# Designing a minibinder for alpha- and gamma-adaptin-binding protein p34

The target is alpha- and gamma-adaptin-binding protein p34.

Target sequence: MAAGVPCALVTSCSSAFSGDQLVQHILGTEDLIVEVTSNDAVRFYPWTIDNKYYSADINLCVVPNKFLVTAEIAESVQAFVVYFDSTQKSGLDSVSSWLPLAEAWLPEVMILVCDRVSEDGINRQKAQEWCIKHGFELVELSPEELPEEDDDFPESTGVKRIVQALNANVWSNVVMKNGK

Starting binder: QDDDDDDDDDDDDNSPAVKKMYKKIRKLKKRYNEFKREFKEAIAEGDDDKAAYYHFFMRSTLEDIIRYLKQMLLVSKSDEKRFEFFKEILRNL

In silico complex, binder last:
Amino acid sequence: MAAGVPCALVTSCSSAFSGDQLVQHILGTEDLIVEVTSNDAVRFYPWTIDNKYYSADINLCVVPNKFLVTAEIAESVQAFVVYFDSTQKSGLDSVSSWLPLAEAWLPEVMILVCDRVSEDGINRQKAQEWCIKHGFELVELSPEELPEEDDDFPESTGVKRIVQALNANVWSNVVMKNGK
Amino acid sequence: QDDDDDDDDDDDDNSPAVKKMYKKIRKLKKRYNEFKREFKEAIAEGDDDKAAYYHFFMRSTLEDIIRYLKQMLLVSKSDEKRFEFFKEILRNL
């Protein structure tokens, strides 16, 4: 594990969509190259966040099982992104099992992700109520309908919103830009 | 208007979930004010890069507060007291 590098912990509670697939969406590539791994189950994908205001080297850390979270990983977590299966009425049960860890970390960015909400499983109201209760932001990767927009505060959806939220996180290793 | 307003809205009528929701709004307001202070200090020092950095985070935190409040309004449509509570907070931003 790359010591001192902050991470966004990424996991999936769905057998149909892995944490690695979520990382592929965030990085915008199908060709993932693992540079650091603590074992075959935990994977670190380096990502340089680089914008007008700062740069930061972070890891997208895929941890498929909450029991694989070591003290070193826990110390590095500064964002938490979890995918759930919205097609099952029980789809939030597995995510809820992560809550004691998320409450110990209290990262500023906590995102609950699904492809889209489902009336036969977890609908938008239920997912939003869960998110508000636990301090998460719901992001649907492919929503059936776009959210209403306020012209003064344009909103991103899907993967773009996840990337935007991670860019708006205060990473512990930021390097401020000196405007050129 | 958004100075240190400890207006302790009517918590006795609210569920534990609403109290947790209100706590998150307080936390985000505190972060916003911390970034605002850093922004003002950077301006006073003439450090334009630092000022732009903190201004970005001020705006991002405000957008987070607004996003959160809009979601609170959407899930509170059937609870008039709760809806009006969060609607008033949004108006005073």

All structures and binding effects described here are computed predictions, not measurements.

## Round 1

Applied to the starting binder, our first parent, phenylalanine 56 to leucine and tyrosine 68 to arginine are predicted to be binding-neutral. Leu56 stays against target Tyr53 and trades Ala168 for Tyr54, while Arg68, like the tyrosine before it, only grazes the target. The parent stays.

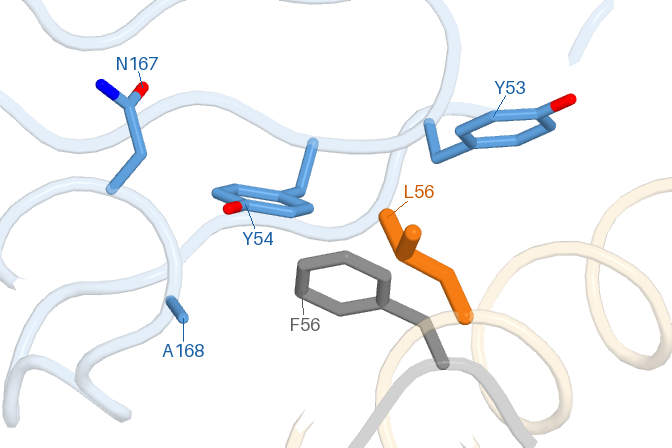
Phenylalanine 56 to leucine near target Tyr53, Tyr54 and Ala168, with the old side chain gray, the new one orange and the target blue. Each close-up shows one of several predicted models, with close polar atoms joined by dashes; the text goes by what most predictions agree on, which may be fewer bonds.

## Round 2

Engineered into the parent, phenylalanine 35 to tyrosine, aspartate 49 to isoleucine, glutamate 63 to lysine and valine 75 to isoleucine greatly loosen predicted binding. The original residues meet target Val170, the loop around Asn178, Phe153 and the helix bearing Ile132, respectively. The variant cannot be placed reliably, so no culprit emerges, and it is dropped.

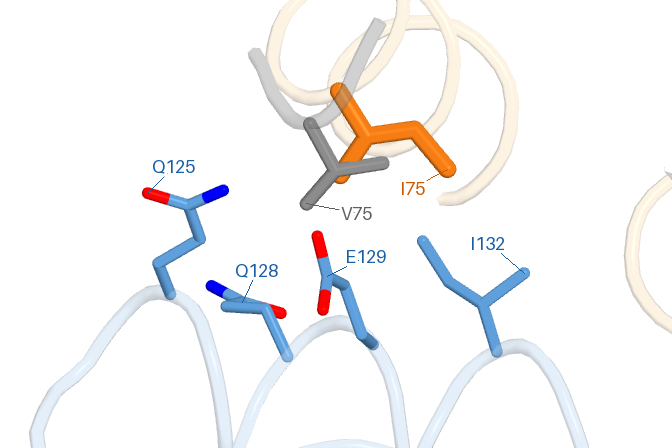
Valine 75 to isoleucine near target Gln128, Glu129 and Ile132.

## Round 3

It seems that alanine 17 to leucine and leucine 74 to tyrosine are favorable to predicted binding. Neither position had a lasting contact. Leu17 now brushes the target, while Tyr74 lies along target Arg124, Gln125 and Gln128, with a backbone hydrogen bond to Gln125. Binder Lys20 also gains a salt bridge to target Glu103. The broad ring is the likelier contributor, though it is not tested alone. This becomes the parent.

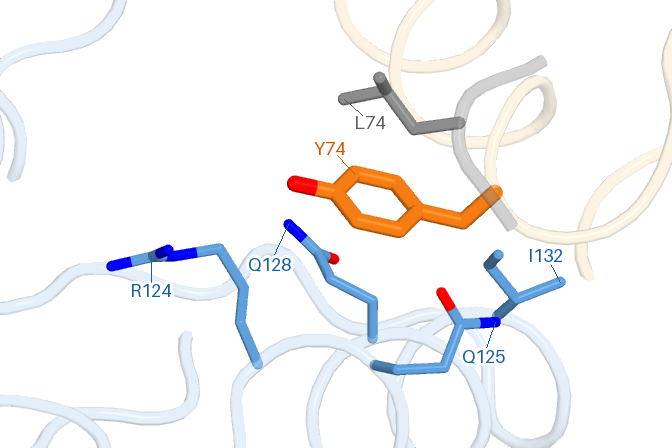
Leucine 74 to tyrosine beside target Arg124, Gln125 and Gln128.

## Round 4

If we introduce tyrosine 53 to valine, phenylalanine 56 to leucine, arginine 67 to isoleucine and tyrosine 68 to histidine, we see far looser predicted binding, with no dependable placement. Leu56 was tolerated earlier. Suspicion falls more on losing the ring at 53, which covered target Tyr53, Tyr54, Val174 and Met176, or the arginine's reach to target Glu137 and Phe153. The parent stays.

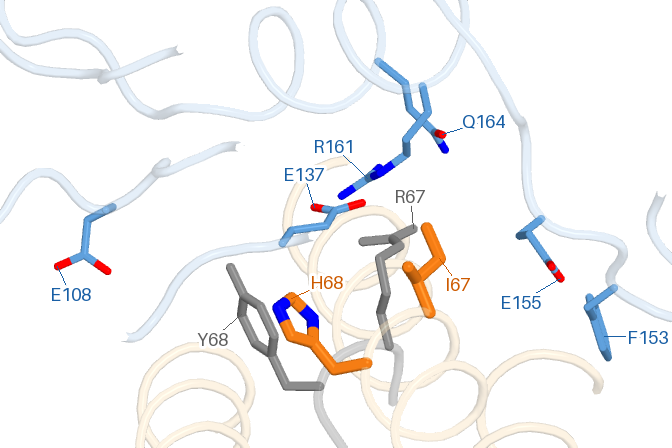
Arginine 67 to isoleucine and tyrosine 68 to histidine near target Glu137, Phe153 and Arg161.

## Round 5

Following tyrosine 53 to phenylalanine and arginine 91 to lysine, the target is predicted to be bound worse than by the parent. Phe53 keeps target Tyr54, Val174 and Met176 but leaves target Tyr53, and Lys91 turns a glancing contact with target Asp152 into a salt bridge. Distant binder Lys20 loses its bridge to Glu103. The local contacts hardly explain the decline, and the pair is set aside.

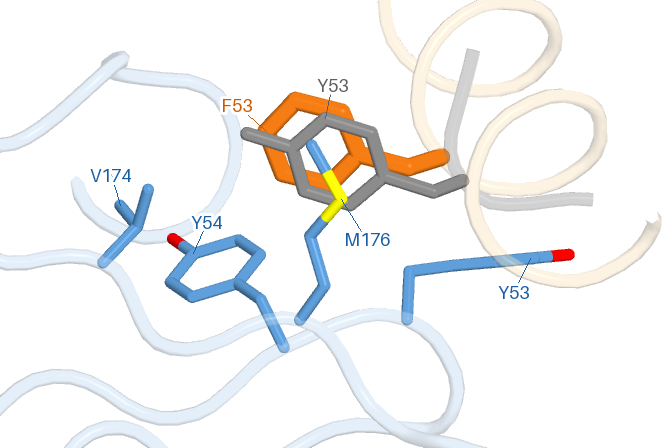
Tyrosine 53 to phenylalanine among target Tyr53, Tyr54, Val174 and Met176.

## Round 6

Leucine 17 to valine and lysine 20 to tyrosine probably leave the binder holding the target far less tightly in the model. Val17 settles against target Ile132, but Tyr20 rests on target Lys133, giving up the lysine's contacts with Glu103 and His134. Binder Tyr74 also loses its backbone hydrogen bond. The missing charge may matter, and the parent stays.

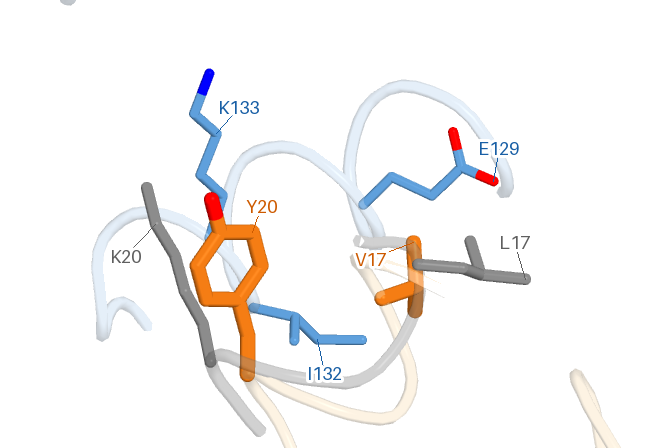
Lysine 20 to tyrosine and leucine 17 to valine near target Ile132 and Lys133, with the old binder laid onto the new pose.

## Round 7

Applied to the parent, alanine 52 to methionine and phenylalanine 56 to tryptophan are computed to be binding-neutral. Both positions still touch target Tyr53, and Trp56 adds target Tyr54, though binder Tyr54 loses target Met176. This patch apparently accepts extra bulk without rewarding it, so neither change is kept.

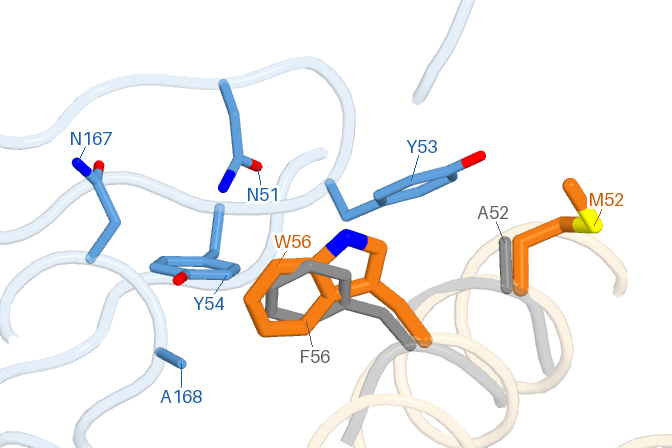
Phenylalanine 56 to tryptophan and alanine 52 to methionine near target Tyr53, Tyr54 and Ala168.

## Round 8

Engineered into the parent, tyrosine 53 to phenylalanine, glutamate 63 to isoleucine, aspartate 64 to threonine and arginine 91 to lysine tighten predicted binding. Phe53 and Lys91 behave as in round 5, where they fared worse, so the difference comes from adding the changes at 63 and 64. Ile63 gives target Phe153 a nonpolar partner in place of a carboxylate, while Thr64 surrenders a salt bridge to target Arg161. Shedding negative charge near the target's acidic loop plausibly outweighs that loss. All four pass into the new parent.

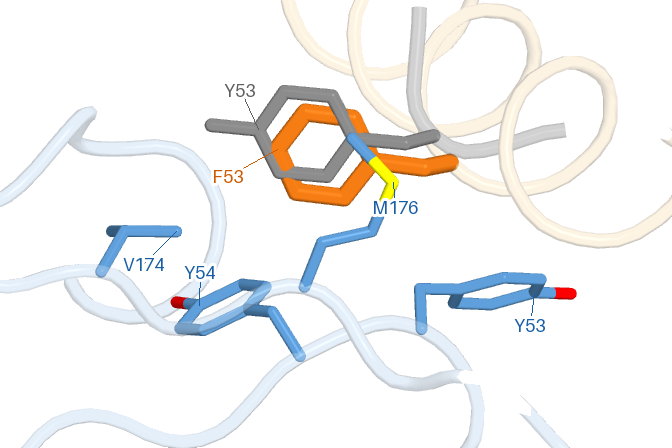
Tyrosine 53 to phenylalanine beside target Tyr54, Val174 and Met176.

## Round 9

It seems that proline 16 to tyrosine, phenylalanine 57 to methionine, lysine 70 to histidine and tyrosine 74 to glutamine are highly unfavorable to predicted binding. Tyr16 leans more firmly on target Lys133, but Met57 only skims the patch around target Val170, His70 loses the bridge to target Glu155, and Gln74 retains just Gln128. Several anchors weaken together, and the parent stays.

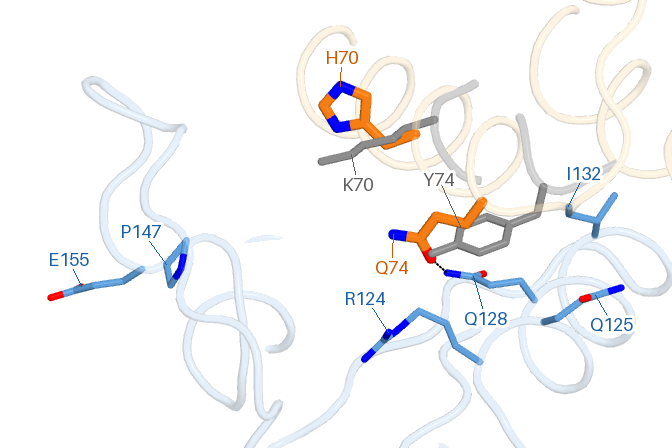
Tyrosine 74 to glutamine and lysine 70 to histidine near target Gln125, Gln128 and Glu155.

## Round 10

If we introduce lysine 20 to tyrosine and arginine 67 to glutamate, the model shows looser binding. Tyr20 reaches target His134 and Gly135 but forfeits the Glu103 bridge. Arg67 had bridged target Glu137 and Glu155, despite neighboring the positive Arg161, whereas Glu67 sets like charge against Glu137. Both changes look electrostatically costly, and neither is kept.

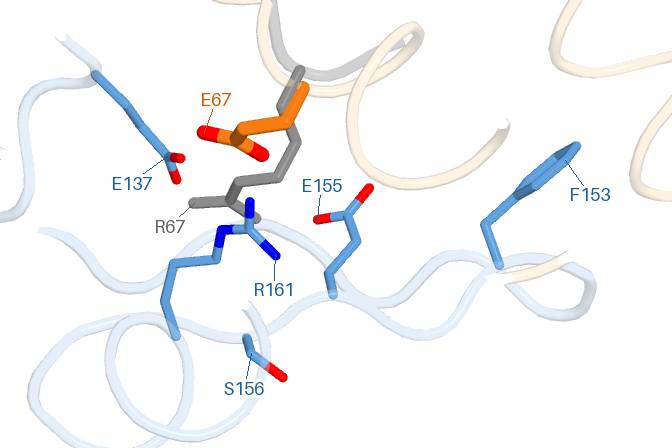
Arginine 67 to glutamate near target Glu137, Glu155 and Arg161.

## Round 11

Following alanine 52 to phenylalanine, isoleucine 63 to tyrosine, arginine 67 to histidine and leucine 90 to arginine, predicted binding is worse than the parent's. Phe52 still meets target Tyr53. Tyr63 hydrogen-bonds to the target backbone, His67 to Glu137, and Arg90 pairs with Asp150, yet all three leave target Phe153. Polar contacts seem poor payment for uncovering that ring and losing the bridges from Arg67. The parent stays.

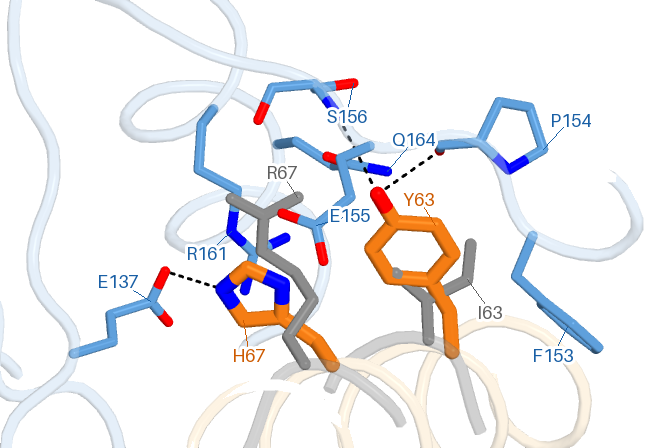
Arginine 67 to histidine and isoleucine 63 to tyrosine near target Glu137, Phe153 and Ser156.

## Round 12

Lysine 20 to histidine, lysine 27 to arginine, alanine 52 to lysine and tyrosine 68 to glutamine probably leave modelled binding far weaker. Positions 27 and 52 keep their partners, target Glu108 and Tyr53. His20, however, exchanges Glu103 and His134 for a faint touch on target Leu106, and Gln68 draws back from target Glu137. These are the likelier costs, and the variant is dropped.

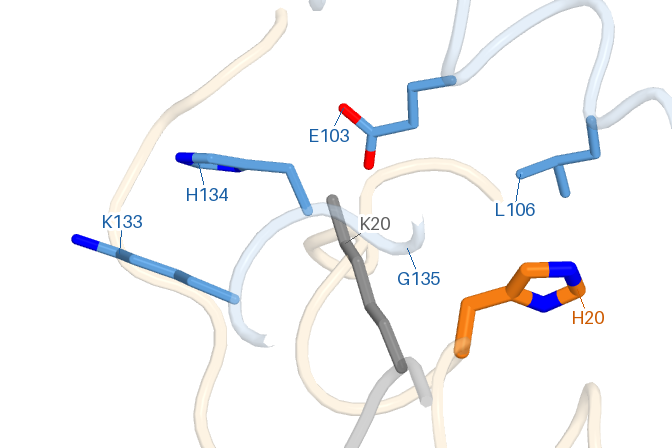
Lysine 20 to histidine near target Glu103, Leu106 and His134.

## Round 13

Applied to the parent, arginine 31 to methionine, phenylalanine 53 to isoleucine, tyrosine 74 to arginine and lysine 91 to glutamate strongly disfavor predicted binding. Salt bridges to target Glu108 and Asp152 vanish, and Ile53 no longer reaches target Tyr54 or Val174. Arg74 finds target Glu155 but leaves Arg124 and Gln125. Its new bridge apparently cannot cover the losses, so the parent stays.

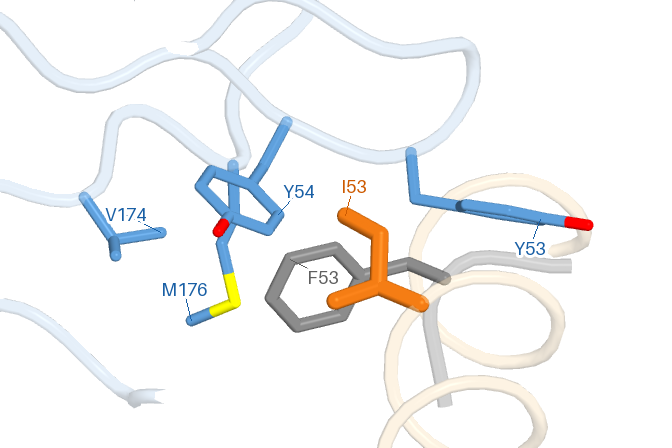
Phenylalanine 53 to isoleucine among target Tyr53, Tyr54, Val174 and Met176.

## Round 14

Engineered into the parent, aspartate 49 to serine, threonine 64 to aspartate, valine 75 to methionine and lysine 91 to proline greatly loosen computed binding. Ser49 adds a hydrogen bond to the backbone of target Lys177, Asp64 regains target Arg161, and Met75 extends to target Glu129. Pro91, though, loses target Asp152 and may disrupt its own helix, while the restored acid may suit this region poorly. Nothing is kept.

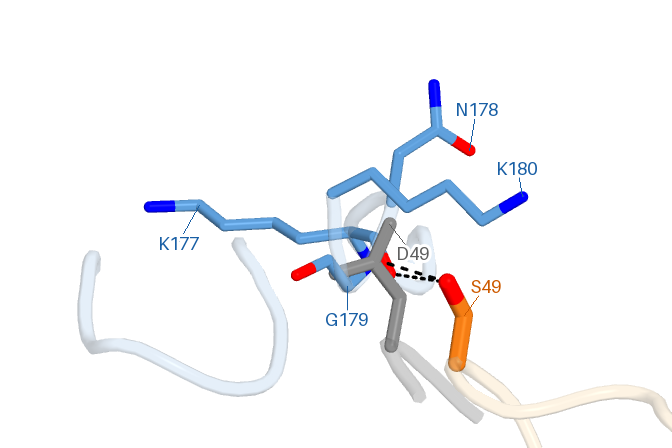
Aspartate 49 to serine beside target Lys177, Asn178 and Gly179.

## Round 15

It seems that lysine 20 to phenylalanine, phenylalanine 53 to methionine, tyrosine 68 to histidine and asparagine 92 to aspartate are unfavorable to predicted binding. Phe20 spreads over target Leu106, His134 and Gly135 but cannot pair with Glu103. Met53 loses target Tyr54 and Val174, His68 eases off target Glu137, and position 92 remains clear of the interface. The parent stays.

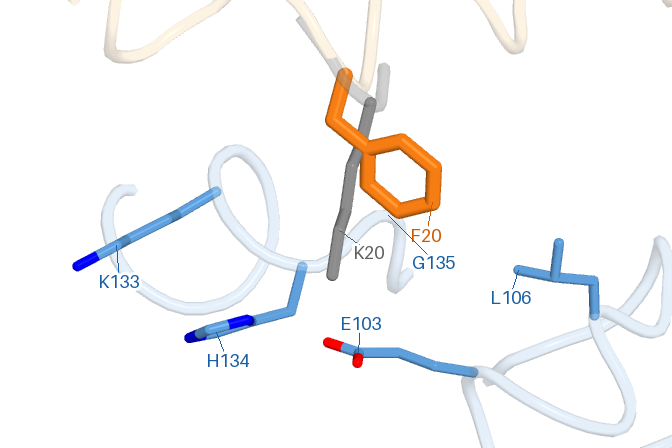
Lysine 20 to phenylalanine near target Glu103, Leu106 and His134.

## Round 16

If we introduce phenylalanine 57 to valine and tyrosine 74 to leucine, we see much looser predicted binding. Val57 keeps target Val170 but loses Tyr54 and Ala168, and Leu74 holds only target Gln128. Both replacements are hydrophobic, which suggests that the size and shape of the rings matter. The parent stays.

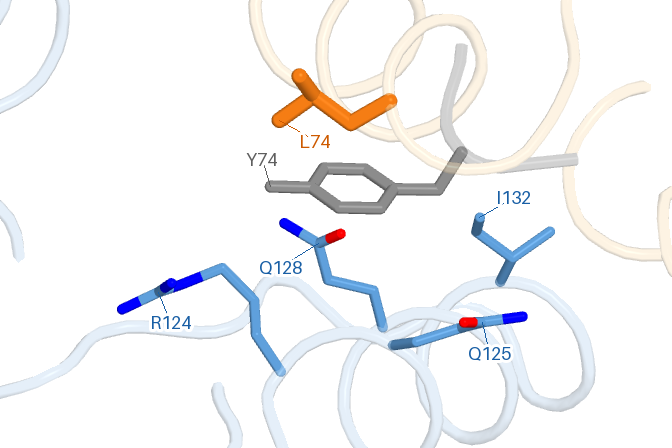
Tyrosine 74 to leucine beside target Arg124, Gln125 and Gln128.

## Round 17

Following aspartate 13 to leucine and methionine 21 to threonine, the target is expected to be bound about as well as by the parent. Position 13 stays off the interface. Thr21 loses target Gly135 but remains against Ile132 and hydrogen-bonds to its backbone, seemingly an even trade. Neither change is kept.

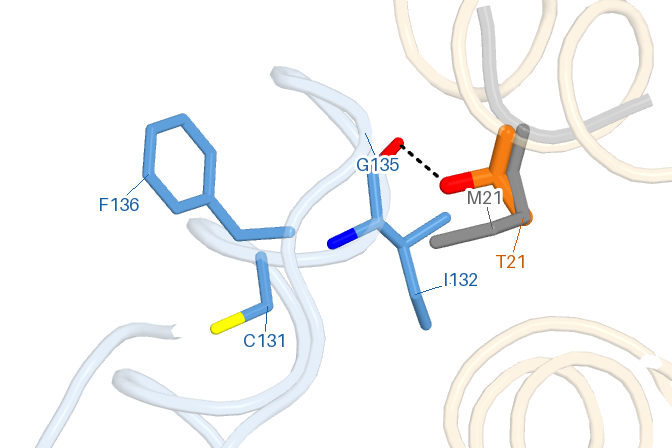
Methionine 21 to threonine near target Ile132 and Gly135.

## Round 18

Phenylalanine 57 to alanine, arginine 67 to methionine, methionine 72 to phenylalanine and tyrosine 74 to arginine probably leave the binder holding far less tightly in the model. Position 72 still meets target Ile132, but Ala57 falls out of contact and Met67 cannot bridge target Glu137 or Glu155. Arg74 again gains Glu155 while leaving Arg124 and Gln125. The parent stays.

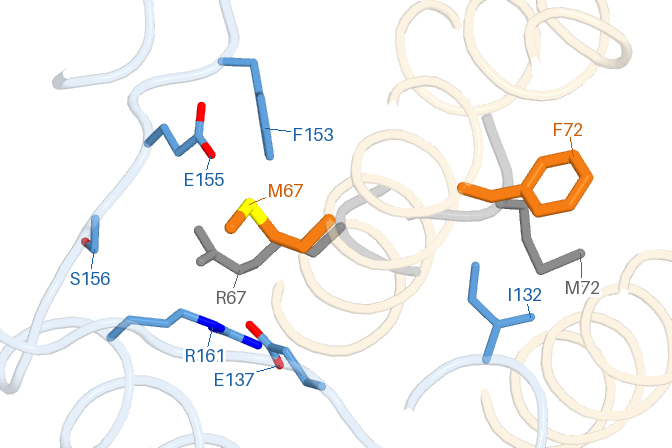
Arginine 67 to methionine and methionine 72 to phenylalanine near target Ile132, Glu137 and Glu155.

## What this target wants

The best design is that of round 8, carrying Leu17, Phe53, Ile63, Thr64, Tyr74 and Lys91. It is predicted to bind far better than the start, with a confidently modelled interface.

Final binder: QDDDDDDDDDDDDNSPLVKKMYKKIRKLKKRYNEFKREFKEAIAEGDDDKAAFYHFFMRSTLITIIRYLKQMLYVSKSDEKRFEFFKEILKNL

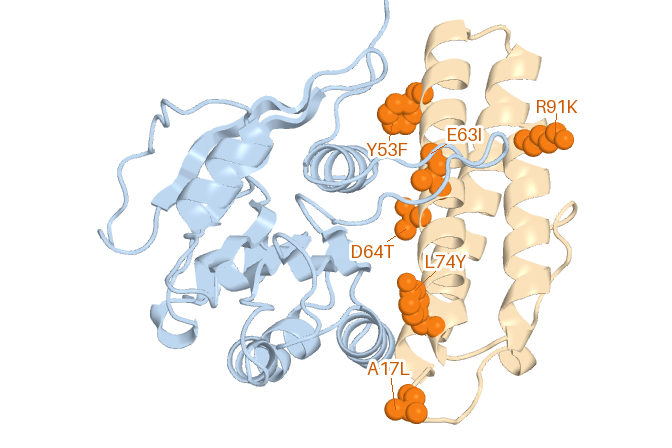
The final complex, with the target pale blue, the binder pale orange and side chains that differ from the start as orange spheres.

Because the changes came in groups, preferences at single positions are inferences. The predictions favor aromatic rings at binder positions 53 and 57, against the patch formed by target Tyr54, Ala168, Val170, Val174 and Met176, and tyrosine at 74, along target Arg124, Gln125 and Gln128. They favor nonpolar cover for target Phe153 from binder Ile63, Ile66 and Leu90, with neutral threonine at 64. Binder Met21, Met72 and Val75 surround target Ile132.

Around this packing, they favor positive side chains facing the target's acids: Lys20 for Glu103, Lys27 and Arg31 for Glu108, Arg67 for Glu137 and Glu155, Lys70 for Glu155, Lys87 for Asp150 and Lys91 for Asp152. Positions 13, 21, 52 and 56 appear more forgiving. The predictions argue against replacing the rings at 53, 57 and 74 with nonaromatic side chains, removing the charges at 20 and 67, uncovering target Phe153, or placing carboxylates near the target's acidic loop.